Mutating a nanobody against the sulfurtransferase subunit TusB

The target was sulfurtransferase complex subunit TusB from a Deltaproteobacteria bacterium.

Target sequence: MGTLFIFSKSPWIRRDMETWLPRVGENDQVMLIQDAVLALKKGSAAGISGRLSALRGRLWALEADLAARGLGPGGASVVDYAGAVELIAQARRVLAL

Starting nanobody, numbered sequentially along the chain: QVQLVESGGGLVQAGGSLRLSCAASRRISDNYGVAWFRQAPGKEREFVAKIHWNIGLTTYGDSVKGRFTISRDKGKNTVYLQMDSLKPEDTAVYYCAATEKYAGRTRAEYFDYWGQGTQVTVSS

Here is the predicted structure of the unmutated complex.
Amino acid sequence: MGTLFIFSKSPWIRRDMETWLPRVGENDQVMLIQDAVLALKKGSAAGISGRLSALRGRLWALEADLAARGLGPGGASVVDYAGAVELIAQARRVLAL
Amino acid sequence: QVQLVESGGGLVQAGGSLRLSCAASRRISDNYGVAWFRQAPGKEREFVAKIHWNIGLTTYGDSVKGRFTISRDKGKNTVYLQMDSLKPEDTAVYYCAATEKYAGRTRAEYFDYWGQGTQVTVSS
């Protein structure tokens, strides 16, 4: 498993996903935590939405952060804290953005 | 909609090996998690191992770590559990399960689809 990209900030406030999602390779994973899970809300910008859809099977969202914001998983695989730790532990590299 | 069929169970002597297979009736979606659980008579269902279908991320229960290996063959739509160094304590019905939501290692309630199980008996 390659790089785990972790986004924590809202796509409505920051453009981190627009900058970094094009750099996510086929062997890389993306995890959304905190306000970044808002990217899974219906009505996200088309560029982000399309790139997130292309990450099916490699896109993760933290359960606690979805629940806190009343969000469903969208197209993401849901992980609890233990699952998030497993993702981090198995990645070759972690980029917290 | 996904039917899971386990196979490969049987009787084996302690210290031996066995490989279980879990064949899915339809393609498994890229974001699915697939897991093995086991249940011994009179005990609660215990998490054994899980694998994320697309990326191959694996997690093991503490009682089997280092002895069991979960893997998958996407071309055959099948998940495997290689069980080495088997002990009498490993005797149980082994269940294959699948979910669209990958969760921590102990959460059976996150699994939506279950097979009927295959018996593994480890004799002393």

All structures and binding effects described here were computed, not measured.

The first trial combined I55R in the nanobody's CDR2 with R105W in CDR3, and the predicted effect was negative. Neither this variant nor the starting design could be placed reliably on TusB, so contacts could not explain the difference. The starting design remained the running best.

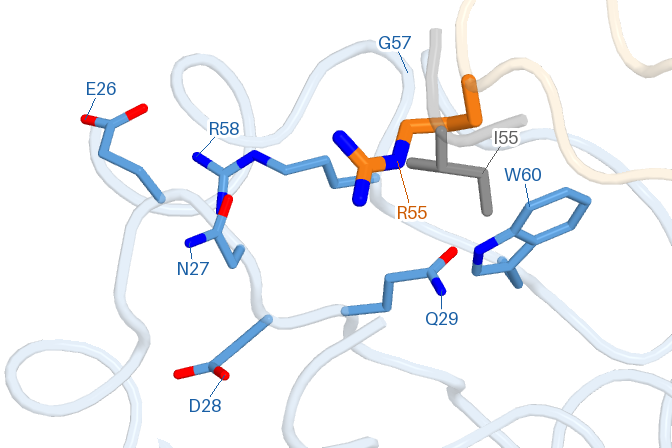
I55R near target residues Q29, G57, R58 and W60, with the old side chain in gray, the new one in orange and the target's residues in blue. The close-ups each come from a single predicted structure, whose polar contacts are dashed; the text counts only contacts that most of the models share.

Trial 2 paired I55Y with Y102S in CDR3, and came out behind in the prediction. It added an aromatic ring to one loop and removed one from another, without producing a credible binding mode.

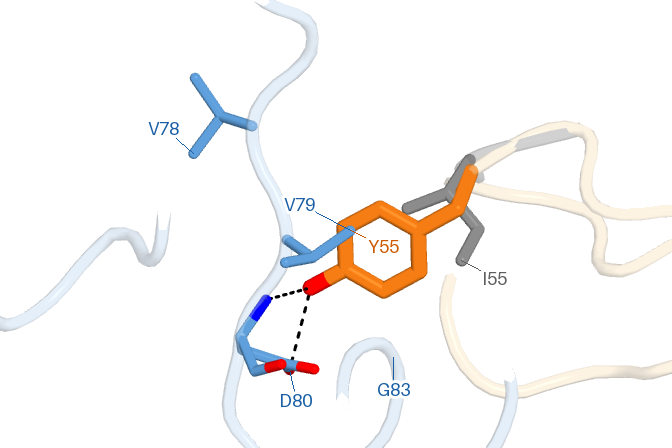
I55Y near target residues V78, V79 and D80, with the old binder laid onto the new pose.

N54Q in CDR2 and G104L in CDR3, tested in trial 3, were disfavored by the calculation. The first lengthened an amide side chain, and the second replaced a flexible glycine with a bulky hydrophobic residue. The nanobody's placement stayed uncertain.

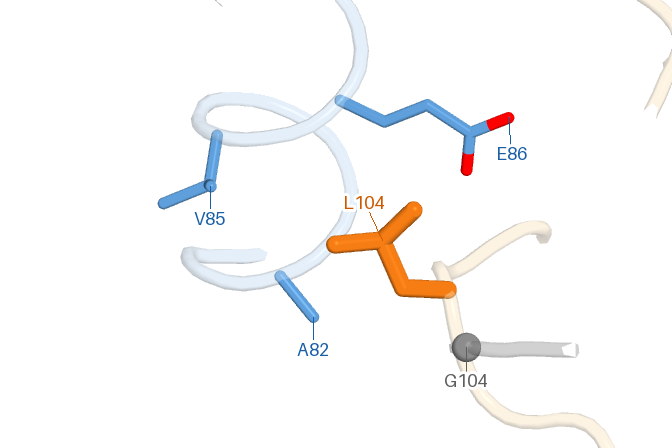
G104L near target residues A82, V85 and E86, with the old binder laid onto the new pose.

With L57I in CDR2 and Y102F in trial 4, the modelled interaction got weaker. Both mutations were conservative, shifting a branch point and removing a hydroxyl, and there were no dependable contacts to interpret.

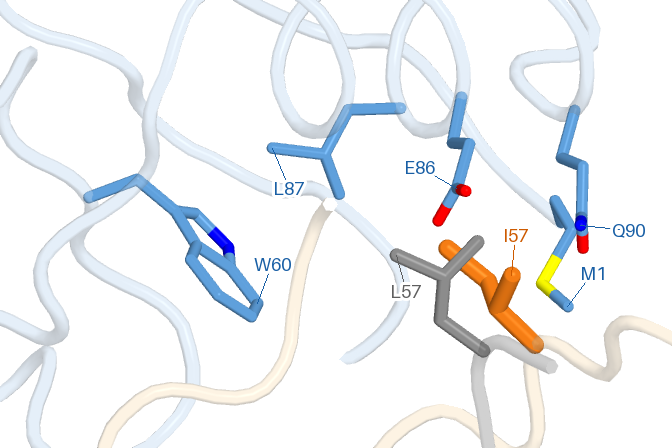
L57I with target residues W60, E86, L87 and Q90.

Trial 5 introduced N31F in CDR1 together with I55E, and the predicted effect was negative. An acid at position 55 had now joined a base and an aromatic in failing to settle the complex, though each came with a second mutation.

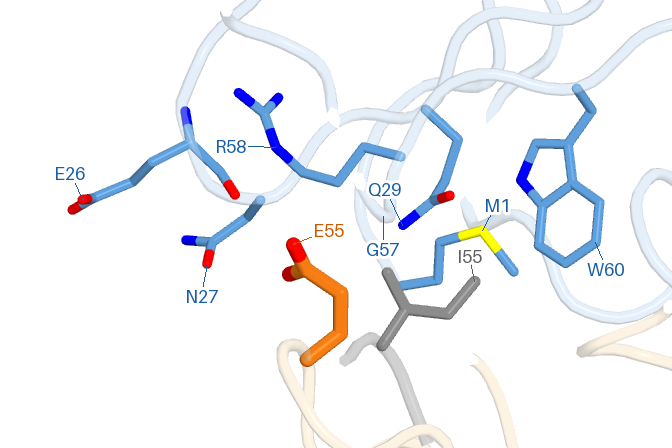
I55E with target residues Q29, G57, R58 and W60.

In trial 6, D30Y in CDR1 and L57G came out behind in the prediction. The pair traded a negative charge for a ring and removed a hydrophobic side chain. How the variant would meet TusB was unresolved.

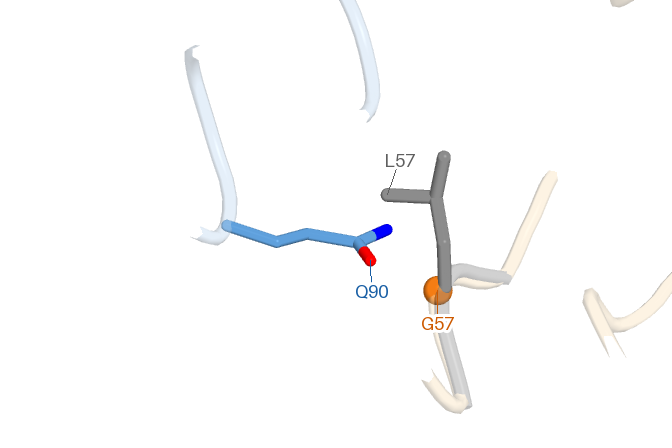
L57G near target residue Q90, with the old binder laid onto the new pose.

Trial 7 combined T59A, at the end of CDR2, with Y102K, and the calculation disfavored it. No trustworthy interface emerged to show why. Serine, phenylalanine and lysine at 102 had all appeared in losing pairs, and the starting design still stood.

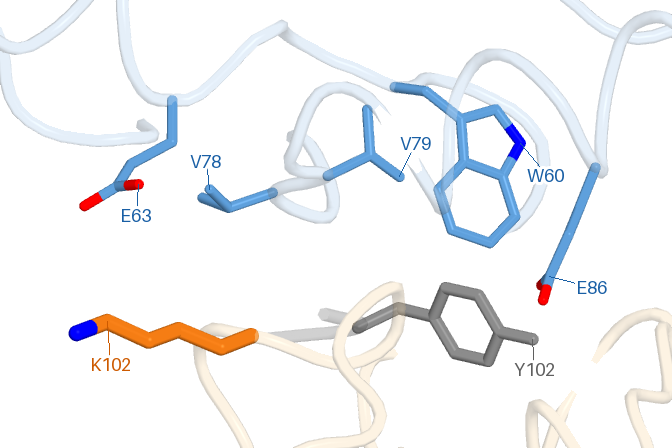
Y102K with target residues W60, E63, V78 and V79.

Trial 8 brought together I55A and the CDR3 mutation K101P, and the modelled interaction got stronger. For the first time the nanobody took up a well-defined position, with A55 against target W60 and P101 against target P73. A small methyl group may have fitted beside the tryptophan more easily than larger side chains, while proline may have stiffened CDR3 and offered a nonpolar surface. Neither mutation was tested alone, so both shared the credit and entered the running best.

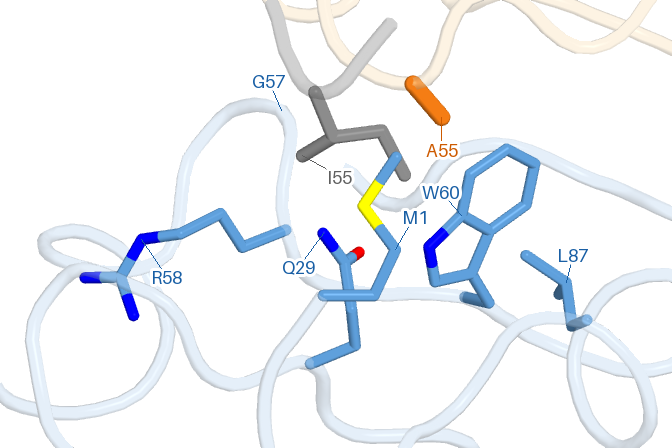
I55A with target residues Q29, G57, R58 and W60.

G33V in CDR1 and T99R in CDR3 made up trial 9, and the predicted effect was strongly negative. Neither original residue had touched the target consistently, yet the variant lost its defined placement. Larger side chains at the bases of these loops may have disturbed their shape.

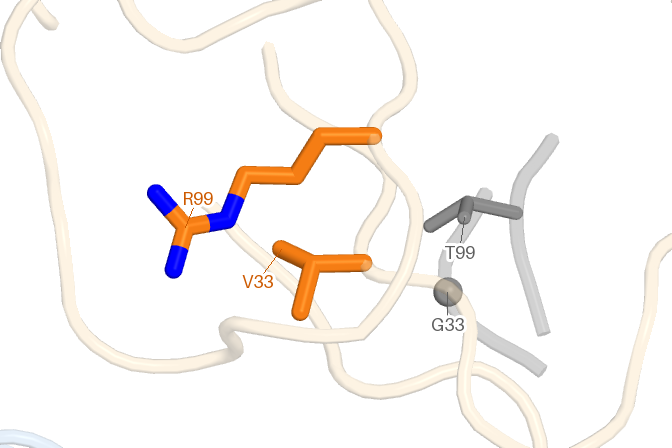
G33V and T99R, with no target residue close enough to be drawn.

Trial 10 tested D30L with the CDR3 mutation E100A, and the modelled interaction got weaker. D30 had only grazed target R56 and G57, whereas E100 had formed a salt bridge with R56. The variant had no reliable docking geometry. Removing two acids near that arginine, especially its direct partner, was a plausible cause.

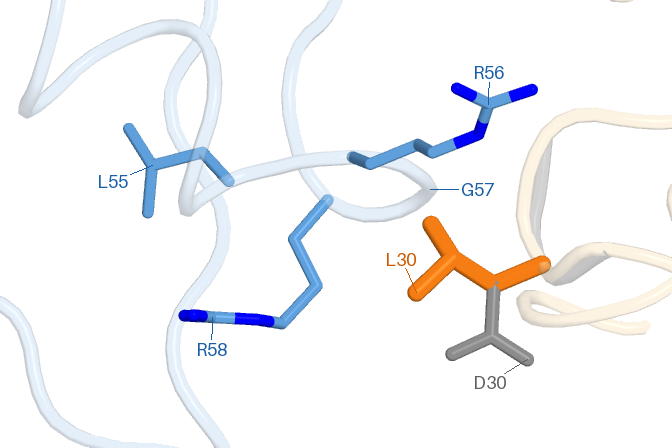
D30L near target residues R56, G57 and R58, with the variant laid onto the earlier design's pose.

Y102M and G104E, in trial 11, came out far behind in the prediction. Y102 had rested on target W60 and S77, and both Y102 and G104 had made backbone hydrogen bonds with V78, in a target strand. After the mutations, the binding mode became uncertain. Methionine may have replaced the tyrosine poorly, and glutamate may have crowded the backbone pairing or been repelled by nearby target acids.

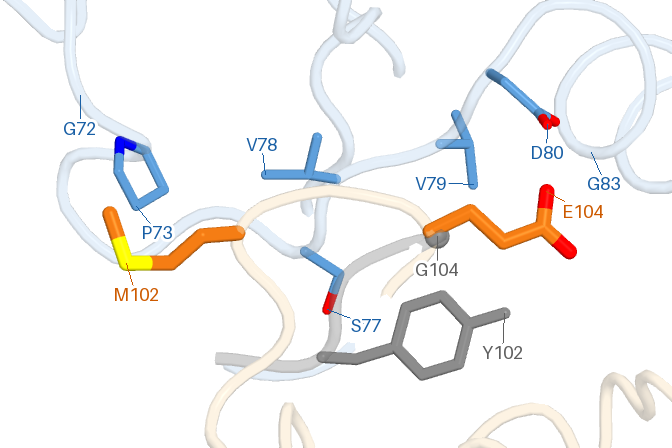
Y102M and G104E near target residues S77, V78, V79 and D80, with the variant laid onto the earlier design's pose.

Trial 12 joined P101V to R105W, and was disfavored by the calculation. P101 had leaned on target P73, and R105 had formed a salt bridge with target E63. Valine lacked proline's backbone constraint and tryptophan lacked arginine's charge, and either loss could explain why the complex was no longer well defined.

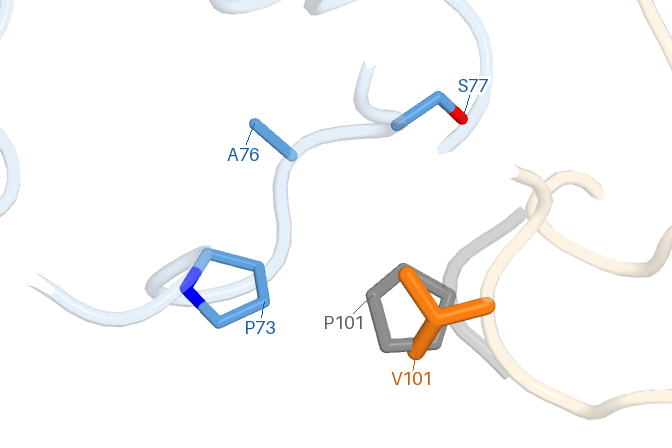
P101V with target residues P73, A76 and S77.

For A103G and Y110E, both in CDR3, the predicted effect in trial 13 was positive. Position 103 brushed target V78 before and after, and position 110 had no lasting target contact in either form. The contacts therefore did not explain the gain. Both mutations were carried into the running best.

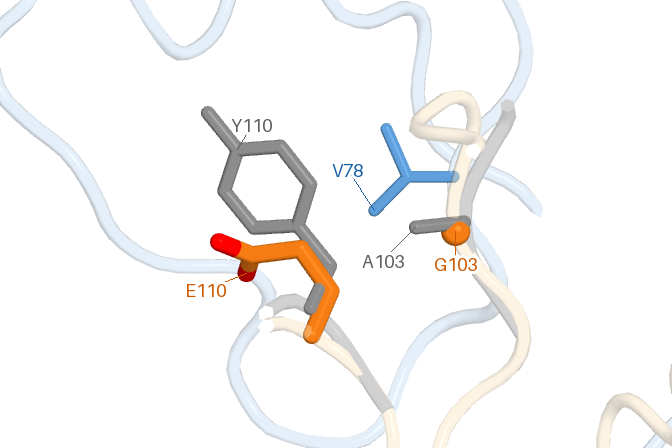
A103G and Y110E, shown with target residue V78.

Trial 14 paired N54D with L57I, and the modelled interaction got much weaker. N54 had lain against target G57 and hydrogen-bonded to its backbone, while the nanobody's L57 had packed against target W60 and E86. The variant could not be positioned with confidence. Aspartate lacks asparagine's side-chain hydrogen-bond donor, and isoleucine branches closer to the backbone than leucine, so either could have spoiled a close fit.

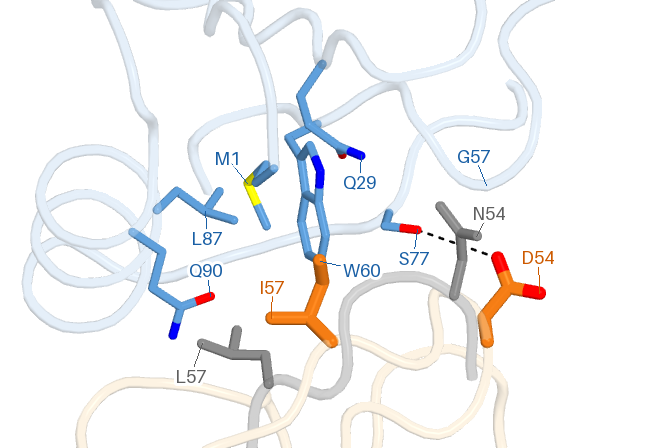
L57I and N54D with target residues Q29, G57, W60 and L87.

In trial 15, the CDR3 mutations G104P and T106N were strongly favored by the calculation. G104 had by then made only glancing contact with target V78, but P104 nestled against E63, V78, V79 and D80. Position 106 stayed clear of steady contact throughout. This pointed to the proline, although no variant isolated it. Its compact ring may have filled the site and fixed the loop in a way that leucine and glutamate could not. This variant became the running best.

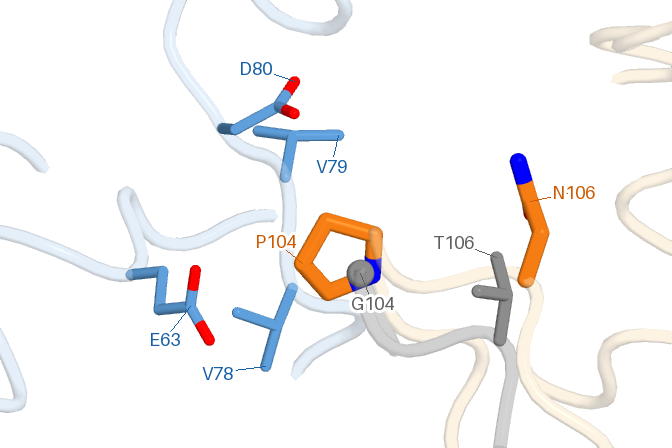
G104P and T106N, shown with target residues E63, V78, V79 and D80.

Trial 16 combined H52N in CDR2 with E100W, and it came out far behind in the prediction. N52 kept the histidine's contact with target W60 and its hydrogen bond to S77, but no longer reached G57. W100 lay against target G75 in place of the salt bridge to R56, and the nanobody's N31 also lost its contact with R56. As with E100A, the missing charge was a likely contributor, though the change at 52 may also have mattered.

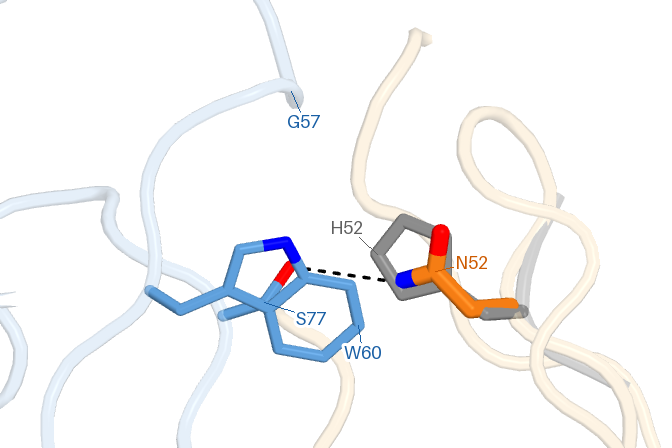
H52N with target residues G57, W60 and S77.

The best design overall was that of trial 15, carrying I55A, K101P, A103G, G104P, T106N and Y110E. It had a confidently modelled interface and came out far ahead of the start in the prediction.

Final sequence: QVQLVESGGGLVQAGGSLRLSCAASRRISDNYGVAWFRQAPGKEREFVAKIHWNAGLTTYGDSVKGRFTISRDKGKNTVYLQMDSLKPEDTAVYYCAATEPYGPRNRAEEFDYWGQGTQVTVSS

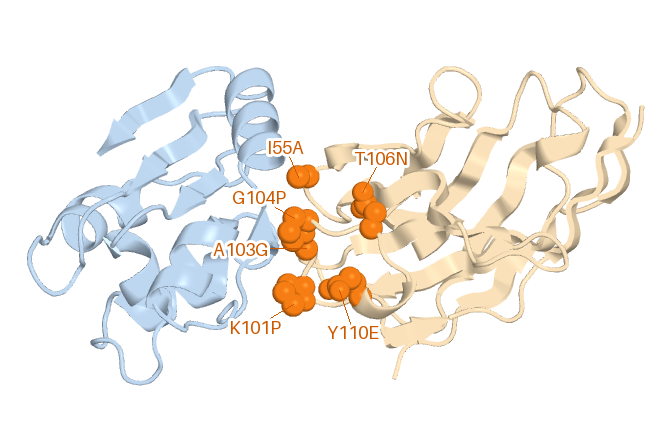
The final complex, with the target in pale blue, the binder in pale orange and side chains that differ from the start as orange spheres.

Against TusB, the predictions favored a close fit around target W60, supplied by the nanobody's H52, a small A55, L57 and the aromatic Y102. In CDR3 they favored compact, rigid prolines, with P101 on target P73 and A76 and P104 on the stretch from V78 to D80, while the backbone of Y102 paired with V78. Charge mattered at two apparent anchors, an acid at 100 for target R56 and a base at 105 for target E63. Neutral polar side chains completed the interface, with N31 and N54 hydrogen-bonding to the backbones of target G75 and G57, and H52 to target S77.

The calculations argued against removing either salt bridge, replacing N54, L57 or Y102 even conservatively, placing large residues at 55, using leucine or glutamate at 104, or enlarging 33 and 99 together. Because every trial changed two residues, these preferences remained inferences from pairs.